The target is a Myb/SANT-like domain-containing protein from Papaver somniferum.

Target sequence: MAAFSTEEDVALIRAFYVVASEPLIGREMEGRVFWNRILEEFRASFGNNIERSTKSIQCRFTILKQNVKRYVGHVRVRCRGMAAGGYNVATAYHLGQAAYEEEGKIWRHGAVFEILKTQFGREYDPEFFHPPFKGNPEDGAEA

Starting nanobody (VHH) binder, numbered sequentially along the chain: DVQLQASGGGSVQAGGSLRLSCVASQNISDFLNMGWYRQVPGSQRERVALISSKGTGYAGSVEGRFTISRDNAKNSIYLQMNNLKPEDSAVYYCRARSFNIYWGQGTQVTVSS

Co-folded model of the target and the binder:
């Protein structure tokens, strides 16, 4: 199975964004129909001159999601530690990448990460600290 | 992680109305879509309504009776359910889609004849 290039990874994320932003209802479900539409959008980015199956883009999407989530988690921990550790945000990213790579994979998803950080909100921004969720007052600081 | 909290369920007579609310732990404008799903025991969850920056969508069985809306300032979406029927009885779940999928806990809606 041919490895996905960075250009293909970026196209996949952008195709997902386009399709998932459509408010489509009826018998459309996340699964074969949803992913077939993503494949159509993905191939259109290459003038329909690229051969990937629906299954291969689903598998790649899962891999990208898992890898980026792990990376963001490692960087977020280091961002939370900046004050105590006396280092800046650039160092937090270097330390987070090192921690990610210690788990056995080379970090190579920088382009995908920048899209996710920028376009999918604070969910993928390791520098953002979530305020306590409104619900139970005892979950955060006392009233 | 992203958290969603649904509320507003309850019991009502047929023809009545209920309004469901779902609050998110982050700005809802950051999601690609949000929506309401429902499930009766023994069945798959079905889509009821979706909202995104591109508009809204409804299942045919609820179109004209249910309205999805959002309030970015409150990080919330709502489902206004009018002219309720016994077949609308279900556990209702809110869902947010980003790169990941997030679900709220269910809220029970029961419509009596």
């Amino acid at each position: 199975m041919a490895a996905f290039s960075t250009e293909e990874d970026v196209a996949l994320i952008r195709a997902f964004y386009v399709v998932a932003s459509e408010p489509l209802i009826g018998r459309e479900m996340e699964g074969r129909v949803f992913w077939n539409r993503i494949l159509e959008e993905f191939r259109a980015s290459f003038g329909n001159n690229i051969e990937r199956s629906t299954k291969s883009i689903q598998c790649r999407f899962t891999i990208l999601k898992q890898n980026v989530k792990r990376y963001v988690g490692h960087v977020r921990v280091r961002c939370r530690g900046m004050a105590a550790g006396g280092y800046n945000v650039a160092t937090a990213y270097h330390l987070g990448q090192a921690a990610y790579e210690e788990e056995g994979k080379i970090w190579r998803h920088g382009a995908v990460f920048e899209i996710l950080k920028t376009q999918f909100g604070r969910e993928y921004d390791p520098e953002f600290f979530h305020p306590p969720f409104k619900g139970n007052p005892e979950d955060g600081a006392e009233a | 992680d992203v958290q969603l909290q649904a509320s507003g369920g309850g019991s009502v007579q047929a023809g009545g109305s209920l309004r469901l609310s779902c609050v998110a732990s982050q700005n809802i404008s950051d999601f690609l879509n949000m929506g309401w799903y429902r499930q009766v025991p023994g069945s798959q969850r079905e889509r009821v309504a979706l909202i995104s920056s591109k508009g809204t969508g409804y299942a045919g069985s609820v179109e004209g009776r249910f309205t999805i809306s959002r309030d970015n300032a409150k990080n919330s979406i709502y489902l206004q359910m009018n002219n309720l029927k016994p077949e609308d009885s279900a556990v209702y779940y809110c869902r947010a889609r980003s790169f990941n999928i997030y679900w709220g806990q269910g809220t029970q809606v029961t419509v009596s004849s």

Every structure and binding outcome described here comes from computation rather than experiment.

## Candidate 1: S98T

With S98T, the binder is predicted to match the parent sequence in affinity. In CDR3, threonine keeps serine's hydrogen bond to target E123 and adds packing against target F120 and E123. The extra contact brings no clear benefit, and S98 stays.

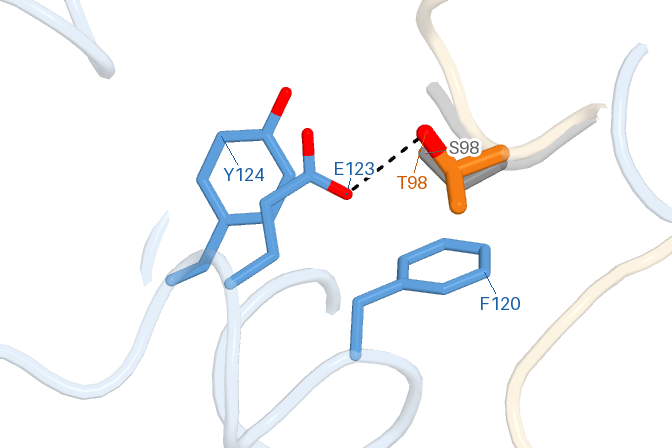
S98T beside target F120, E123 and Y124, with the old side chain in gray, the new one in orange and target residues in blue. In every panel, a dashed line is a polar contact in that particular model; the description keeps to bonds found in a majority of the models.

## Candidate 2: N100S

The N100S variant is modelled as neither a stronger nor a weaker binder than the parent sequence. In CDR3, N100 rests against target K65 and hydrogen bonds to target E123 and Y124, whereas serine hardly reaches them. These contacts appear dispensable, but the mutation is not adopted.

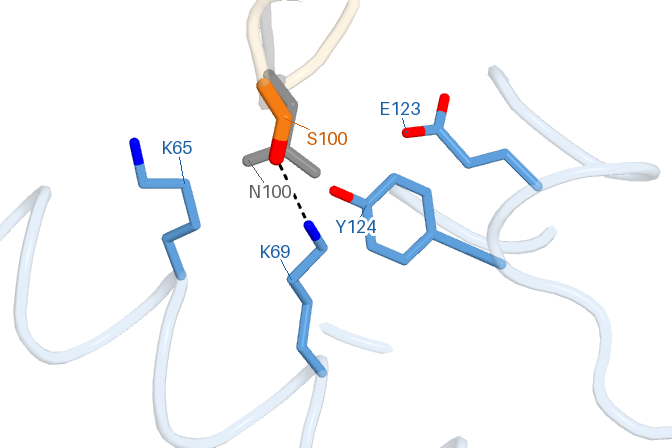
N100S with target K65, K69, E123 and Y124.

## Candidate 3: N33Y

The predicted affinity of the N33Y variant sinks below that of the parent sequence. In CDR1, N33 hydrogen bonds to the backbone of target A20. Tyrosine loses this bond, and binder S52 and K54 lose contacts with target S21, suggesting that the ring fits poorly so near the target backbone.

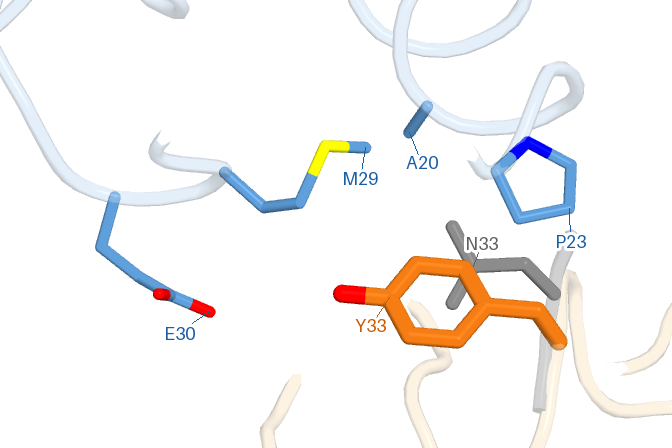
N33Y with target A20, P23, M29 and E30.

## Candidate 4: F99E

After F99E, the computed affinity is much lower. In CDR3, F99 sits among target I13, F61, L64, K65, L116 and Y124, a largely hydrophobic pocket. The variant cannot be placed reliably, plausibly because burying a carboxylate there is costly.

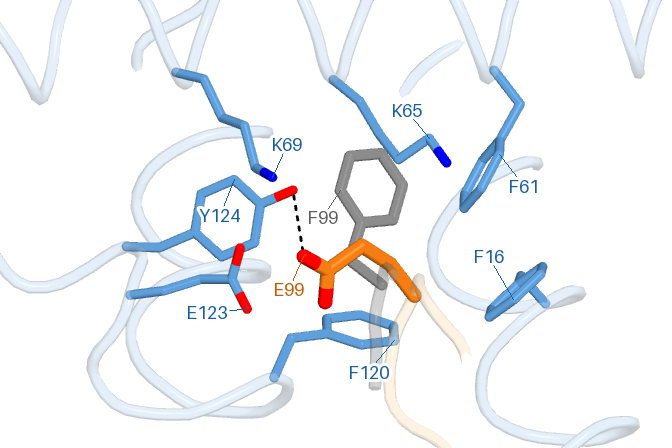
F99E with target F16, F61, K65, F120 and Y124.

## Candidate 5: R97N

With R97N, binding is expected to decrease sharply relative to the parent sequence. This CDR3 arginine lies against target F16 and forms a salt bridge with target E30. No dependable pose emerges for the variant, whose short, neutral asparagine probably replaces neither interaction.

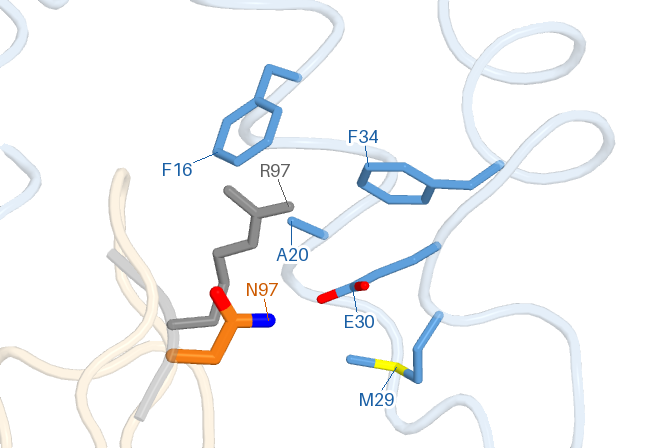
R97N with target F16, E30 and F34.

## Candidate 6: F99L

With F99L, the binder is predicted to outperform the parent sequence. Leucine keeps target F61, K65, L116 and Y124 as neighbours, trades I13 and L64 for F16 and F120, and gains a backbone hydrogen bond to K65. Binder N100 also bonds to target K65, and framework R47 to the backbone of target G26. The smaller hydrophobic side chain may let CDR3 settle more favorably. F99L is carried forward into the parent sequence.

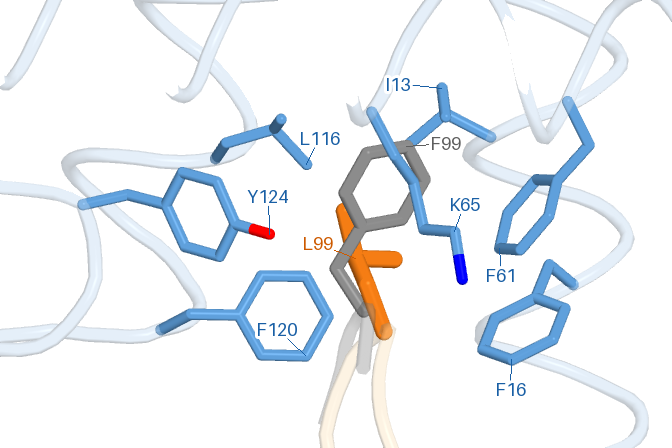
F99L with target I13, F16, F61, K65, L116, F120 and Y124.

## Candidate 7: L99R

Built from the new parent sequence, the L99R variant is modelled as a far weaker binder. Leucine's pocket contacts give way to an uncertain pose. Together with F99E, this suggests that the pocket rejects charge of either sign.

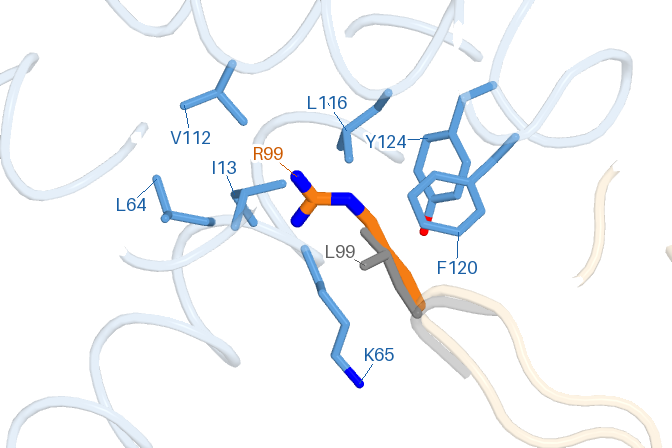
L99R laid onto the earlier design's pose, with target I13, L64, K65, L116, F120 and Y124.

## Candidate 8: D30N and L99F

The predicted affinity of the D30N, L99F variant falls below that of the parent sequence. CDR1 residue 30 moves from target F120 to G121, and the restored phenylalanine lacks leucine's contact with target F120 and backbone bond to K65. Undoing F99L could account for the loss, so the effect of D30N is unresolved.

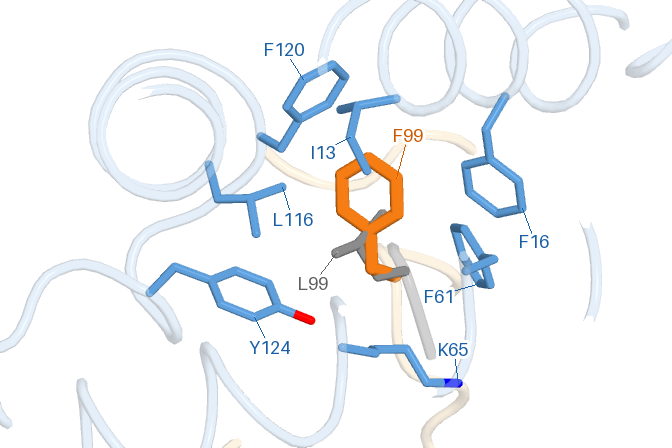
L99F with target I13, F16, F61, K65 and F120.

## Candidate 9: Y102R

After Y102R, the modelled affinity is lower. In CDR3, Y102 both hydrogen bonds to and lies against target E123. Arginine substitutes a salt bridge, while binder S98 loses contact with target F120. The charge pair apparently does not compensate for the lost packing.

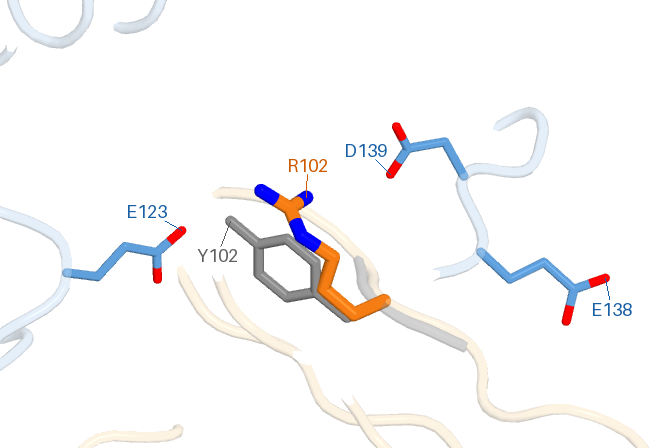
Y102R with target E123, E138 and D139.

## Candidate 10: K54E and L99F

With K54E and L99F together, binding is expected to drop steeply. In the parent sequence, K54 of CDR2 touches target S21 and L99 fills the pocket; the variant has no trustworthy pose. Glutamate near target E22 might add repulsion to the cost of losing leucine, but K54E is not tested alone.

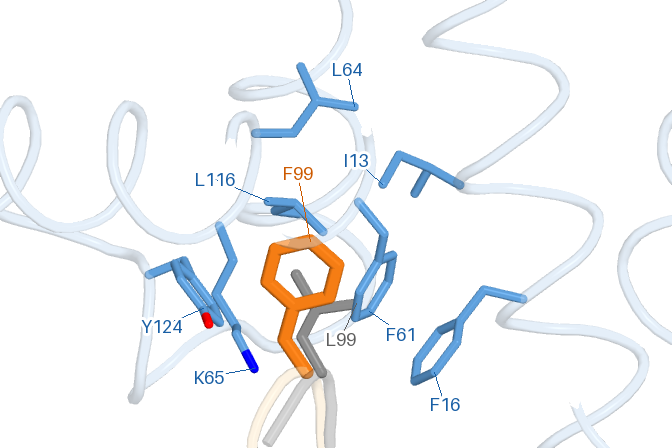
L99F with target I13, F61, L64, K65 and Y124.

## Candidate 11: S98A and Y102R

If S98A and Y102R are combined, the parent sequence remains the better predicted binder. Alanine loses serine's hydrogen bond to target E123 and only grazes target F120, while arginine again pairs with E123. Because Y102R is unfavorable alone, the share due to S98A is unclear.

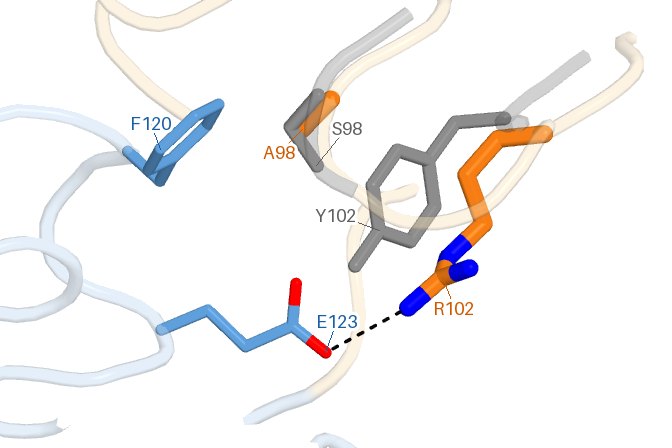
S98A and Y102R with target F120 and E123.

## Candidate 12: S52H

The S52H variant is computed to be a much weaker binder than the parent sequence. In CDR2, S52 sits against target S21 and hydrogen bonds to its backbone. Histidine instead contacts target P23, which binder L50 no longer does. The site seems to need a small polar side chain.

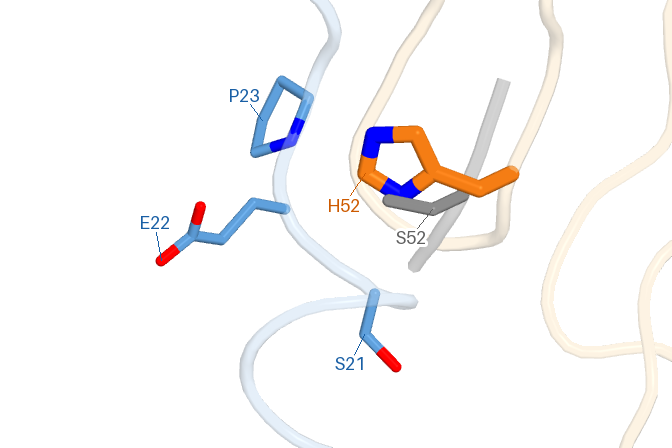
S52H with target S21, E22 and P23.

## Candidate 13: S98V

The expected affinity of the S98V variant drops below that of the parent sequence. Valine still contacts target F120 but loses the hydrogen bond to target E123, and binder L99 loses its backbone bond to target K65. Since the similarly shaped threonine is tolerated in the starting sequence, the missing hydroxyl is the likely cause.

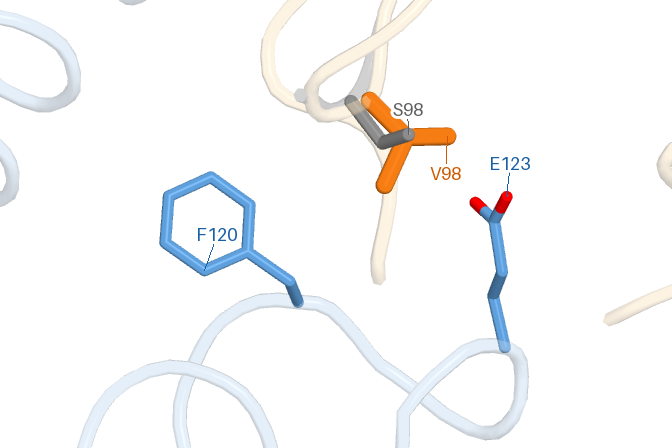
S98V with target F120 and E123.

## Candidate 14: G57L

After G57L, the predicted affinity is far lower. G57 of CDR2 only brushes target P23 and I25. Leucine reaches target L24, but binder L50 loses target P23 and binder R47 loses its bond to the target G26 backbone. The added bulk may push this target loop away.

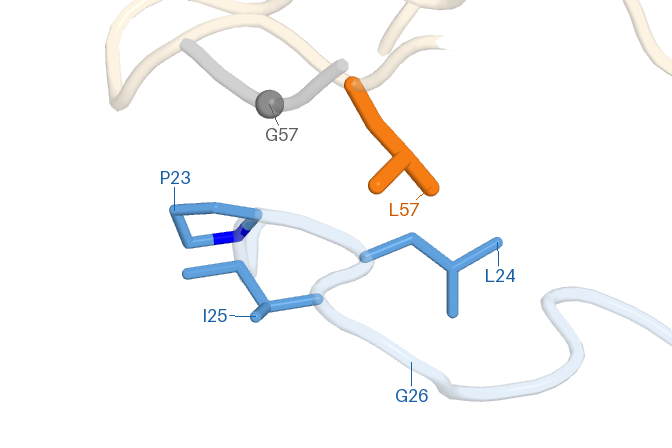
G57L with target P23, L24, I25 and G26.

## Candidate 15: D30Q and L32W

With D30Q and L32W in CDR1, binding is expected to decrease greatly. Glutamine leaves target F120 for G121 and the E123 backbone. Tryptophan keeps leucine's contacts with target F16, Y17 and F120 and bonds to the F120 backbone, but loses A20. Binder R47, R97 and S98 also lose contacts, so the new hydrogen bonds may come at the expense of overall fit. Neither mutation is isolated.

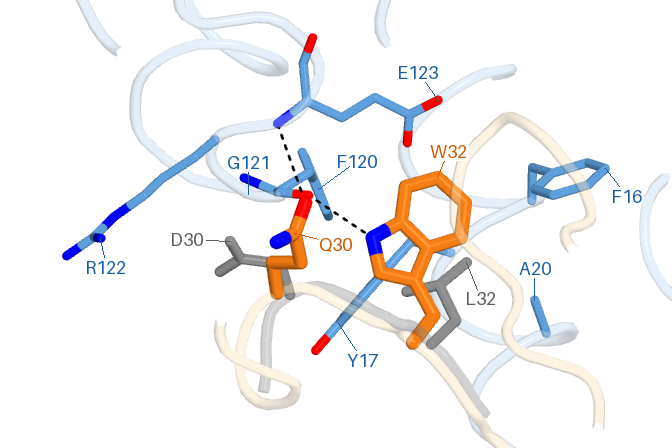
D30Q and L32W with target F16, Y17, A20, F120, G121 and E123.

## Candidate 16: K54L

If K54L is made, the parent sequence is predicted to stay the better binder. Leucine keeps lysine's contact with target S21 and adds P23, while binder L50 loses P23. This exchange does not clearly explain the result.

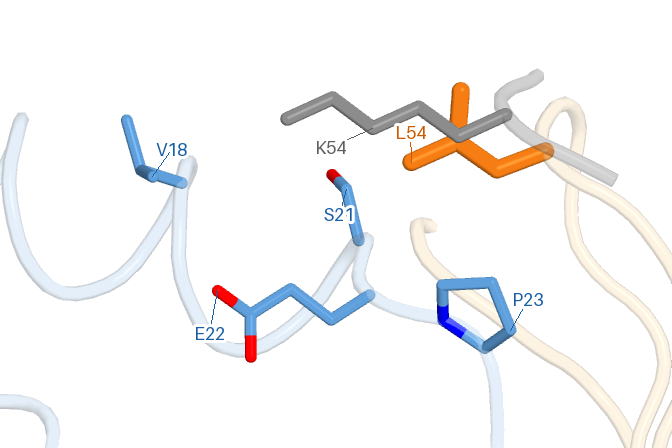
K54L with target V18, S21, E22 and P23.

## Candidate 17: D30F and G57A

The D30F, G57A variant is modelled as a stronger binder than the parent sequence. Where aspartate touches only target F120, phenylalanine spans Q119, F120 and G121. Alanine meets target L24 and I25 without the losses at binder R47 and L50 seen with leucine. Framework S25 gains a backbone hydrogen bond to target R122, while binder Q3 and Q5 leave target F133. Added nonpolar packing plausibly explains the gain, although neither mutation can be credited alone. Both are carried forward.

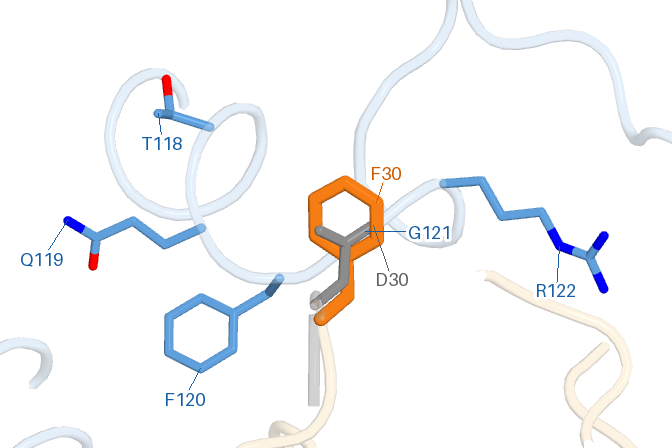
D30F with target Q119, F120, G121 and R122.

## Candidate 18: F30S and N33H

The computed affinity of the F30S, N33H variant sinks far below that of the parent sequence. Serine gives up most of the ring's contact with target Q119, F120 and G121. Histidine keeps the bond to the target A20 backbone, but the pose shifts, breaking the salt bridge from binder R47 to target E30 and the bond from binder S52 to target S21. Lost packing at position 30, extra bulk at 33, or both may be responsible.

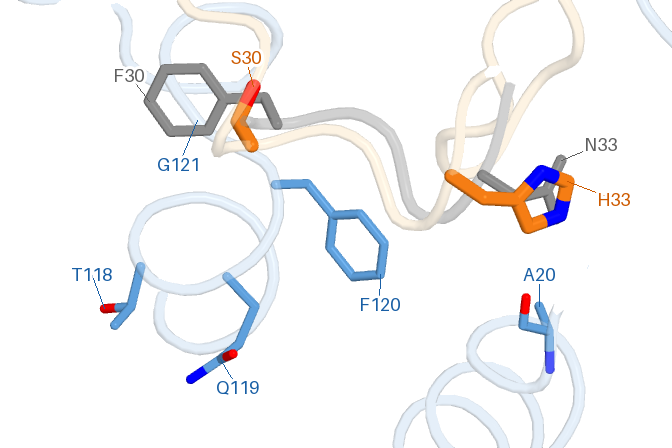
F30S and N33H with target A20, Q119, F120 and G121.

## Final design

The best design carries D30F, G57A and F99L. It is predicted to bind far better than the starting sequence, with moderate confidence in the modelled interface.

Final sequence: DVQLQASGGGSVQAGGSLRLSCVASQNISFFLNMGWYRQVPGSQRERVALISSKGTAYAGSVEGRFTISRDNAKNSIYLQMNNLKPEDSAVYYCRARSLNIYWGQGTQVTVSS

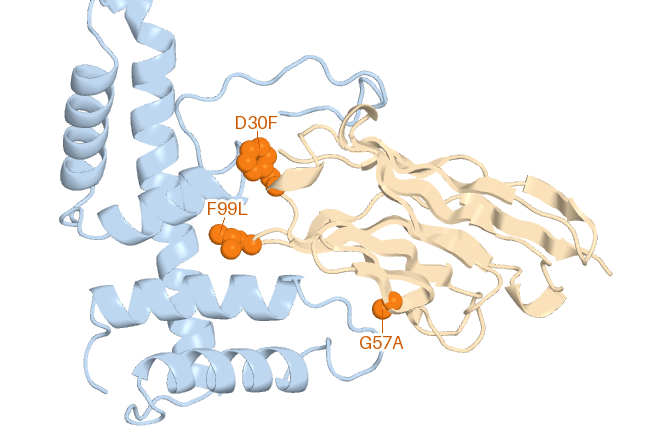
The final complex, with the target in pale blue, the binder in pale orange and the side chains that differ from the start as orange spheres.

## What the target wants from a binder

The predictions favor a hydrophobic anchor at binder position 99, with leucine ahead of phenylalanine, in the pocket lined by target F16, F61, L116, F120 and Y124. Binder L32 and R97 pack against adjoining aromatic residues. Phenylalanine at 30 and alanine at 57 are favored as a pair, extending contact to target residues 119 to 121 and to L24 and I25.

Around this core, the models prefer compact polar residues: binder N33 and S52 for the backbone of target A20 and S21, and a hydroxyl at 98 alongside Y102 for target E123. Binder K54 is best retained, and framework R47 supplies a salt bridge to target E30, while position 100 tolerates serine in the starting sequence.

The predictions disfavor charge at binder position 99, asparagine at 97, arginine at 102, and bulky side chains at 33, 52 or 57. A new contact tends not to help when it displaces those already made by neighbouring residues.